# Nanobody mutations against a probable disulfide isomerase

The target is a probable disulfide isomerase from Alphaproteobacteria.

Target sequence: MTILSRRLLLVAAAGASLVLAGCGKGAGPTASAEDMTLGDANAPVKVVEYASVTCSHCAAFNETTFPQFKAKYIDTGKVHYTFKEFLTPPEQVAAAGFLVARCAGKDKYFTVIDALFRSQQEMFQSGDMRGGLLRVAQSAGMTEAQFNACIQDEAALKALNDRVEKAIRQDGISATPTFVVNGKKVKEGDITLAELDAAIAEASK

Starting nanobody, numbered sequentially: QLQLVESGGGLVQAGGSMRLSCAASRNLLIVYMGWHRQAPGKQRELVAKIVFNTIIYADSVKGRFTISRDNTKNTVYLQMNSLKVEDTAVYYCAAGLLRGLKEYWGQGTQVTVSS

This is the structural model for those sequences.
Amino acid sequence: MTILSRRLLLVAAAGASLVLAGCGKGAGPTASAEDMTLGDANAPVKVVEYASVTCSHCAAFNETTFPQFKAKYIDTGKVHYTFKEFLTPPEQVAAAGFLVARCAGKDKYFTVIDALFRSQQEMFQSGDMRGGLLRVAQSAGMTEAQFNACIQDEAALKALNDRVEKAIRQDGISATPTFVVNGKKVKEGDITLAELDAAIAEASK
Amino acid sequence: QLQLVESGGGLVQAGGSMRLSCAASRNLLIVYMGWHRQAPGKQRELVAKIVFNTIIYADSVKGRFTISRDNTKNTVYLQMNSLKVEDTAVYYCAAGLLRGLKEYWGQGTQVTVSS
């Protein structure tokens, strides 16, 4: 009886320590398994962008700054980049755009996101949101039938909802674009390459 | 085809309260539901909406209006308190759906706030 009581105390203490240590190693404000990422997962700096494909400032960043940021930091292994989906008006168009990007597959996700941003102004000016999204889906190799099935997927819509709700409630996001560098929110709104340079340099120290 | 059925509305004195409701006829892939309003000679403007589970209010109604939802009935409610003459408008229920990528609108209900 006395041997079992000492073993139970040691197991309980070790179990409690292992549980606390395991909890301490949990995911921070970085990518989850469902998040879409670019660059080396082991890069020393983690950059997270919260964005919506219907946000005009997000489209501007994508067209003017993101290519230089990617070439300088992502393609060189200095930054691990995570894109986190967010909804802005018209929210049903943003949701459909993200569903299309995910339906295209992980290897095409960022190509589709780029195409959605570059098509945004034309879609809004014409008012033909469905036609614009369909053309982007078809450029990624989807048929119209696959596009229709994609944007009618209730489970995928719920998963998107859960990711957006997590961004709002857990990450405190209320505007797009929002940039987080190593867990520190560094900008709400347009960010310049110079501002990214400064934030990444600070995070590297 | 989705139908939005509004109820409530009518005449109320300034400082009074009123509750609007809007029921969606089907449980579809609804991204948001809410209300817009249009005063005489004005453009239609957002009042309040629920996007997934996030609530958004126009600045002019914050603290006075409350939007809520009954998920079992696909119904949203607008509780309007401390009503002002400036709240006089036709109130339209709206929903944004993935199917067709369109906004769907109710017929509207008149709210008149008398001084």

All structures and binding effects described here are computed and would need confirmation by experiment.

## Phe52Leu

Leucine in place of Phe52, in the binder's CDR2 loop, is predicted to stabilize the complex and is kept. Both side chains rest against target Leu87, Leu157 and Asn161. Binder Asn53 gains hydrogen bonds to target Asn161 and Glu165, suggesting that the smaller leucine lets the loop settle better.

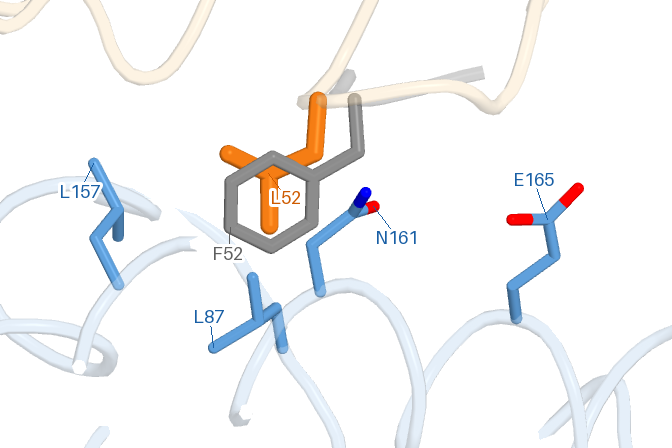
Leucine (orange) in place of Phe52 (gray), with target Leu87, Leu157, Asn161 and Glu165 (blue). The close-ups each come from a single predicted structure, whose polar contacts are dashed; the text counts only contacts that most of the models share.

## Tyr32Met and Thr54His

Methionine in place of Tyr32 (CDR1) and histidine in place of Thr54 (CDR2) are together predicted to be advantageous, and both are retained. Position 32 now only grazes target Glu91, while position 54 still meets target Ile168. Binder Asn53 loses a hydrogen bond, so the contacts leave the gain unexplained.

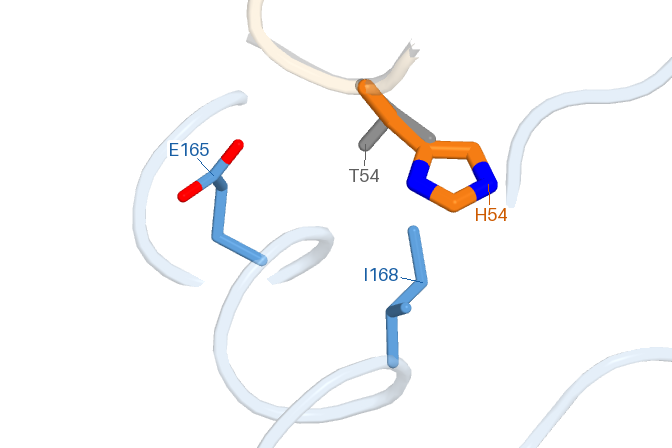
Histidine in place of Thr54, with target Glu165 and Ile168.

## Val51Ser and Leu101Thr

Serine in place of Val51 (CDR2), with threonine in place of Leu101 (CDR3), is predicted to be severely damaging. In the best design so far, which stands, valine contacts target Glu91, and leucine contacts target Ala96, Arg130 and Leu133. The variant cannot be placed reliably, perhaps because small polar side chains cannot replace this packing.

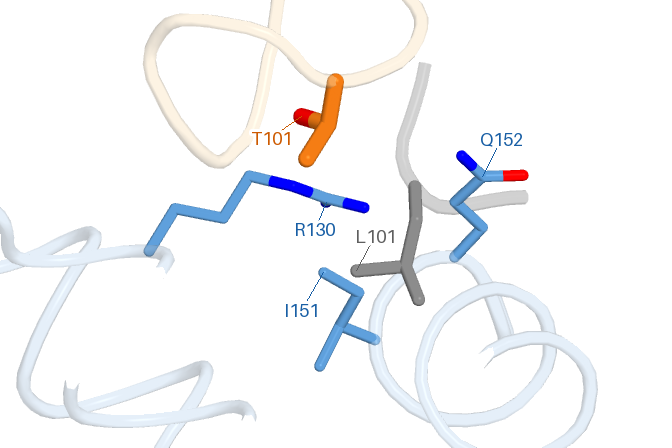
Threonine in place of Leu101, earlier binder overlaid on the new pose, with target Arg130, Ile151 and Gln152.

## Leu29Val and Leu52Val

Valine in place of both Leu29 (CDR1) and Leu52 is predicted to destabilize the complex greatly, and neither is kept. Position 29 loses target Gln152, position 52 loses target Leu87, and both lose target Leu157. Valine, though hydrophobic, is probably too short at one or both sites.

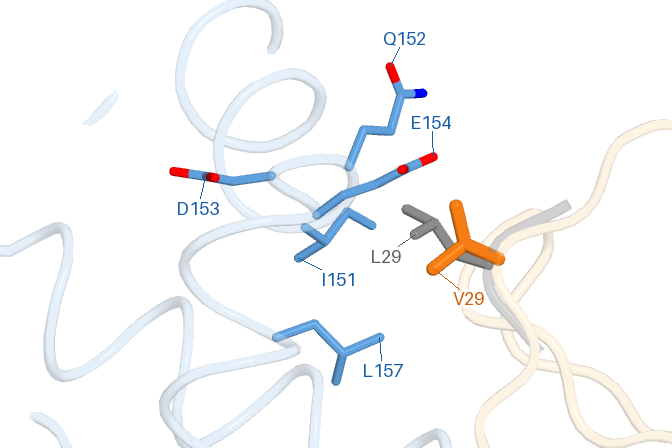
Valine in place of Leu29, with target Gln152, Glu154 and Leu157.

## Leu29Ile and Asn53Ser

A variant with isoleucine in place of Leu29 and serine in place of Asn53 is predicted to stabilize the complex and becomes the best design so far. Serine hydrogen-bonds to target Asn161 and Glu165, which asparagine by now only brushes. Isoleucine keeps target Gln152 and Glu154 but loses Leu157. The new bonds may outweigh the lost packing.

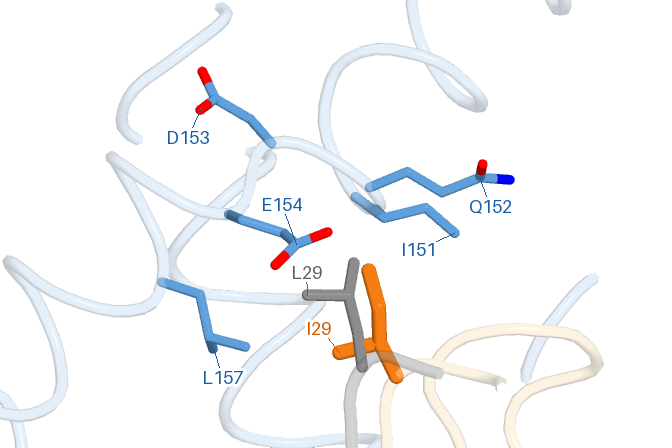
Isoleucine in place of Leu29, with target Gln152, Glu154 and Leu157.

## Lys49Tyr and Leu101Tyr

Tyrosine in place of both Lys49 (CDR2) and Leu101 is predicted to be highly damaging and is discarded. No dependable binding arrangement emerges. Tyrosine cannot reproduce lysine's salt bridge to target Glu91, and it may fit poorly in leucine's site among target Val93, Ala96, Met129, Arg130 and Leu133.

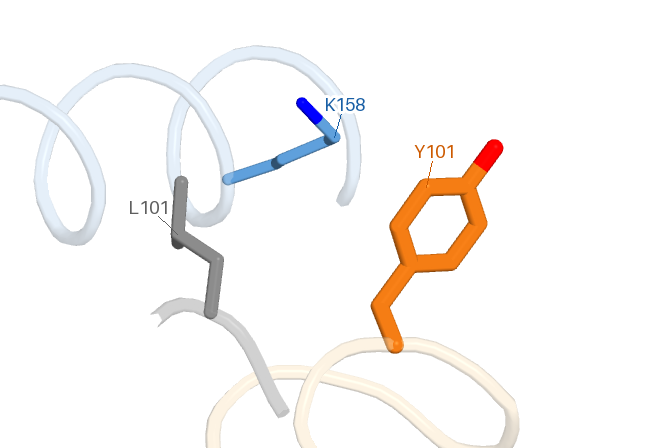
Tyrosine in place of Leu101, earlier binder overlaid on the new pose, with target Lys158.

## Val31Ser and Ser53Arg

Serine in place of Val31 (CDR1), plus arginine in place of Ser53, is predicted to destabilize the complex sharply. The binder's position becomes uncertain, and both are dropped. Valine's packing against target Glu91, Gln92 and Ala95 may be needed, or arginine may crowd serine's hydrogen-bonding site.

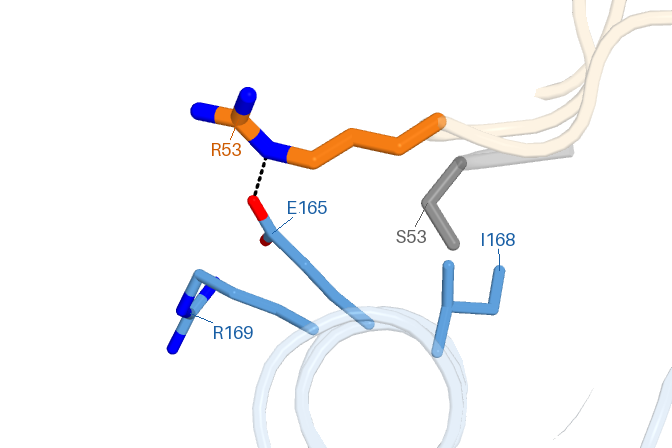
Arginine in place of Ser53, earlier binder overlaid on the new pose, with target Glu165, Ile168 and Arg169.

## His54Asn and Leu97Ile

Asparagine in place of His54 and isoleucine in place of Leu97 (CDR3) are predicted to be tolerated, without benefit, and are not adopted. Asparagine keeps target Ile168, touches Glu165 and hydrogen-bonds to Asn161. Position 97 only skims target Gln92 either way.

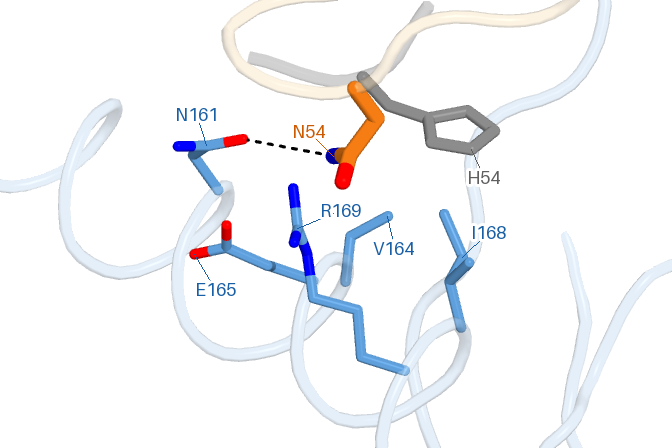
Asparagine in place of His54, with target Asn161, Glu165 and Ile168.

## Leu98Arg and Glu103Leu

In CDR3, arginine in place of Leu98 with leucine in place of Glu103 is predicted to be very damaging and is rejected. The pair removes a like charge near target Glu91, yet yields no trustworthy model of the complex. Placing a charge where Leu98 meets target Ala96 is a plausible cause.

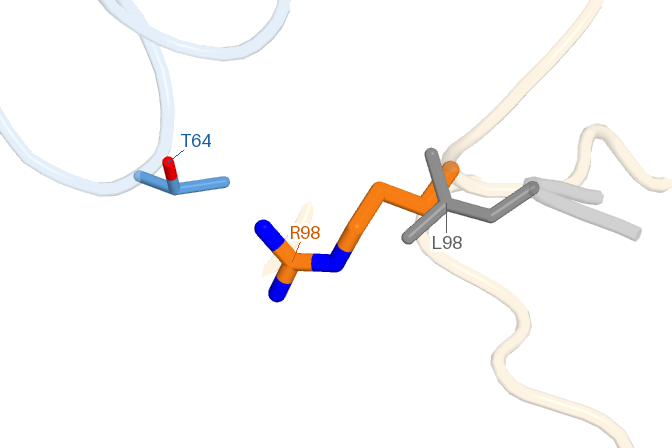
Arginine in place of Leu98, earlier binder overlaid on the new pose, with target Thr64.

## Ile29Ala and Gly100Phe

Alanine in place of Ile29, with phenylalanine in place of Gly100 (CDR3), is predicted to destabilize the complex, so the best design so far stands. Alanine gives up target Gln152 and Glu154. Phenylalanine finds no lasting partner where glycine grazed target Arg130. Extra packing by binder Leu98 apparently does not compensate.

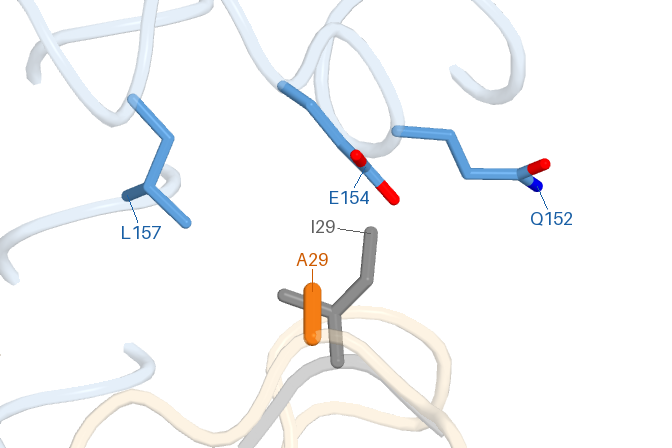
Alanine in place of Ile29, with target Gln152, Glu154 and Leu157.

## Glu103Ser

Serine in place of Glu103 is predicted to be neutral and is not kept. It exchanges the like charge near target Glu91 for a hydrogen bond to target Gln92, so that repulsion probably costs little.

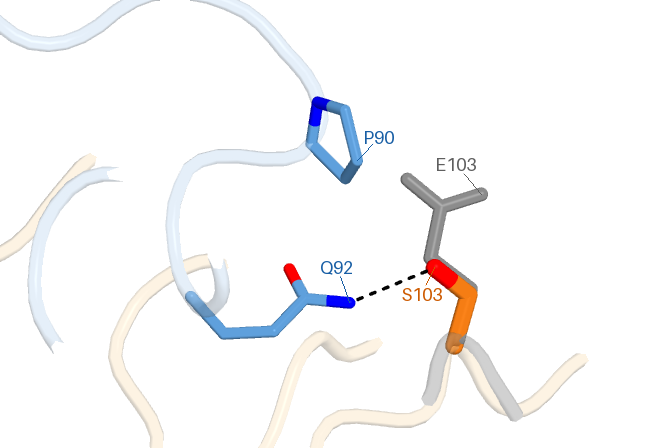
Serine in place of Glu103, with target Pro90 and Gln92.

## Ser53His

Histidine in place of Ser53 is predicted to be damaging, and serine stays. The hydrogen bond to target Asn161 survives, but that to target Glu165 disappears. This isolated mutation suggests that a small hydroxyl reaching both partners suits the site.

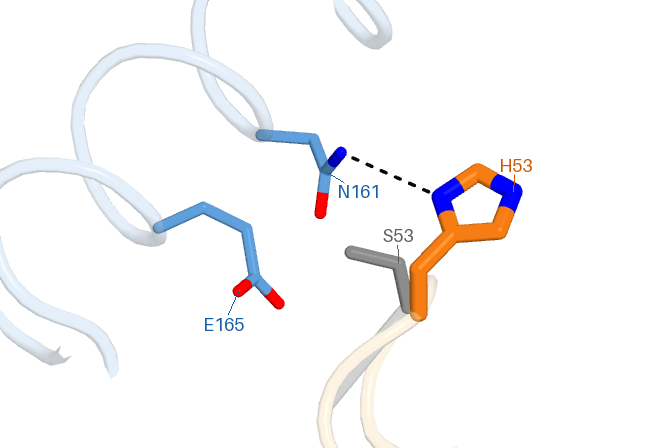
Histidine in place of Ser53, with target Asn161 and Glu165.

## His54Phe and Leu97Val

With phenylalanine in place of His54 and valine in place of Leu97, predicted stability is essentially unchanged, and neither is carried forward. The new ring reaches target Val164 as well as Ile168, while position 97 remains marginal to target Gln92.

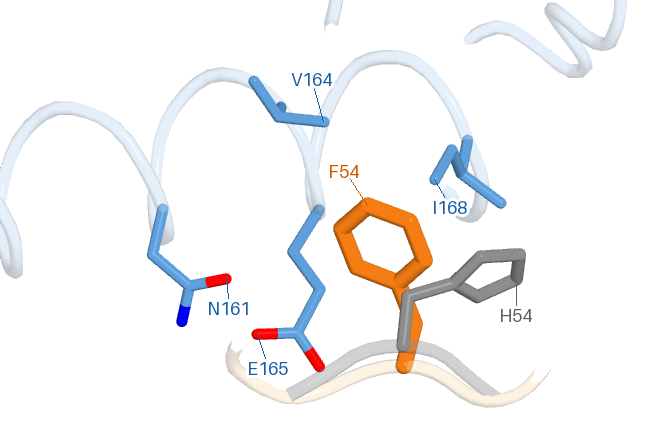
Phenylalanine in place of His54, with target Val164 and Ile168.

## Leu98Ile and Gly100Asp

Isoleucine in place of Leu98 and aspartate in place of Gly100 are predicted to stabilize the complex, and both join the best design so far. Isoleucine keeps target Ala96 and adds Ile151, while binder Arg99 gains contact with target Gln152. Aspartate, like glycine, hardly touches target Arg130, although their opposite charges may attract. Either mutation could be responsible.

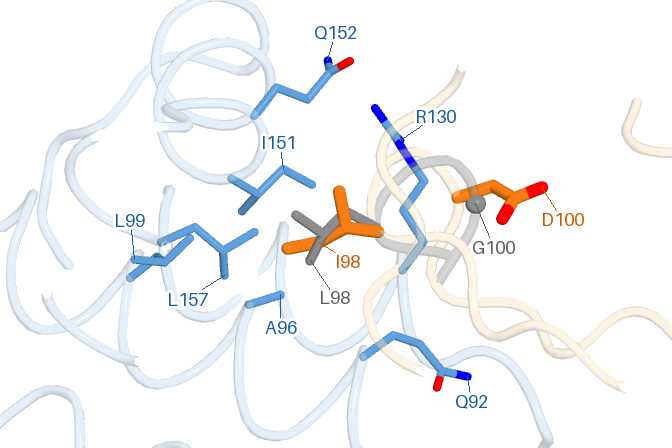
Isoleucine in place of Leu98 and aspartate in place of Gly100, with target Ala96, Arg130 and Ile151.

## His54Phe and Gly96Asn

Phenylalanine in place of His54, now with asparagine in place of Gly96 (CDR3), is predicted to be damaging and is set aside. Phenylalanine again adds target Val164, and asparagine hydrogen-bonds to target Gln92, which glycine scarcely reached. However, binder Lys102 loses its backbone bond to that glutamine, and binder Val31 and Met32 lose packing. The earlier tolerance of phenylalanine points toward asparagine as the cause.

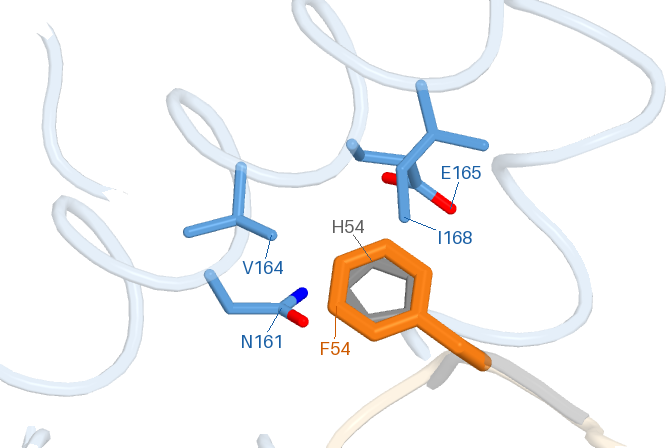
Phenylalanine in place of His54, earlier binder overlaid on the new pose, with target Val164, Glu165 and Ile168.

## Lys49Gly and Ile98Trp

Glycine in place of Lys49, with tryptophan in place of Ile98, is predicted to destabilize the complex severely and is discarded. The modelled placement is unreliable. Glycine removes the salt bridge to target Glu91, and tryptophan may be too large for isoleucine's site by target Ala96 and Ile151.

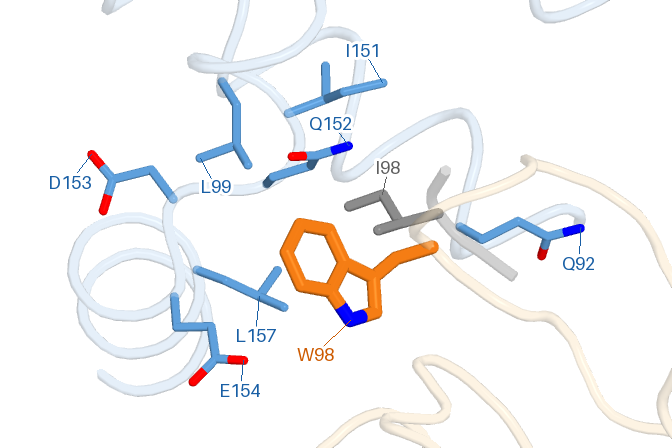
Tryptophan in place of Ile98, with target Gln92, Leu99 and Ile151.

## Leu52Phe and Asp100Gly

Restoring phenylalanine in place of Leu52 and glycine in place of Asp100 is predicted to be damaging, so neither reversion is kept. The ring adds target Leu87 and Ala95, but binder Ser53 loses its backbone bond to target Asn161, echoing the first variant in reverse. Losing the negative charge near target Arg130 may also contribute.

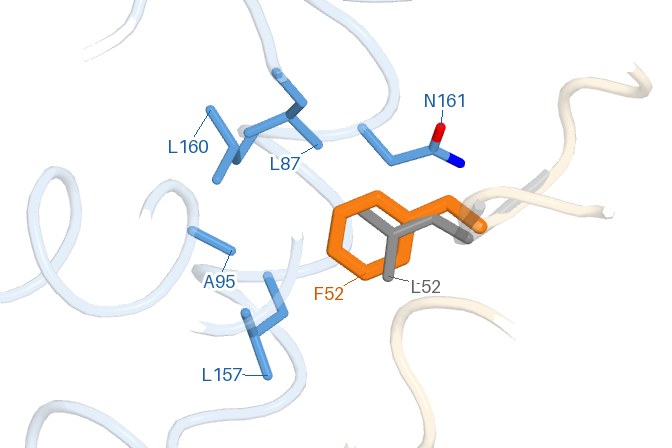
Phenylalanine in place of Leu52, with target Leu87, Ala95, Leu157 and Asn161.

## Lys102Asn and Glu103Thr

Asparagine in place of Lys102 and threonine in place of Glu103, both in CDR3, are predicted to be tolerated but bring no gain and are not adopted. The backbone bond from position 102 to target Gln92 persists, and threonine hydrogen-bonds to the same glutamine, which glutamate only brushed.

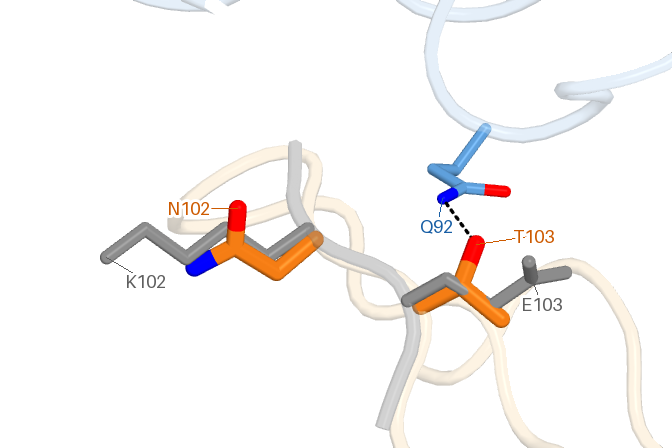
Asparagine in place of Lys102 and threonine in place of Glu103, with target Gln92.

## Final design and target preferences

The best design overall carries Ile29, Met32, Leu52, Ser53, His54, Ile98 and Asp100. Its interface is confidently modelled, and its complex is predicted to be far more stable than the starting one.

Final sequence: QLQLVESGGGLVQAGGSMRLSCAASRNLIIVMMGWHRQAPGKQRELVAKIVLSHIIYADSVKGRFTISRDNTKNTVYLQMNSLKVEDTAVYYCAAGLIRDLKEYWGQGTQVTVSS

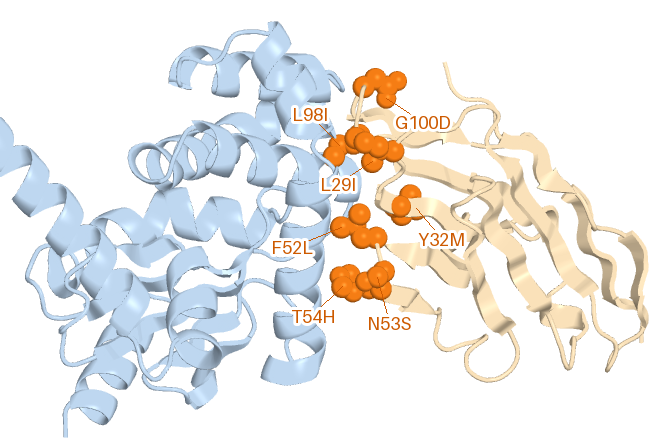
The final complex, with the target pale blue, the binder pale orange and the changed side chains as orange spheres.

The predictions favor medium-sized aliphatic side chains at the main packing sites: binder Ile29 against target Gln152 and Glu154, Leu52 against target Leu157 and Asn161, Ile98 against target Ala96 and Ile151, and Leu101 around target Val93, Met129 and Leu133. They also favor a small hydrogen-bonding residue at binder position 53, facing target Asn161 and Glu165. Around target Glu91, they support keeping the binder's positive Lys49 and nonpolar Val31 and Val51, although these are changed only in paired mutations.

Binder positions 54, 97, 102 and 103 accept some variation, but added contacts there bring no predicted gain. The models disfavor variants that shorten the packing residues, replace them with polar or bulky aromatic groups, remove the salt bridge, or enlarge binder Ser53 or Gly96.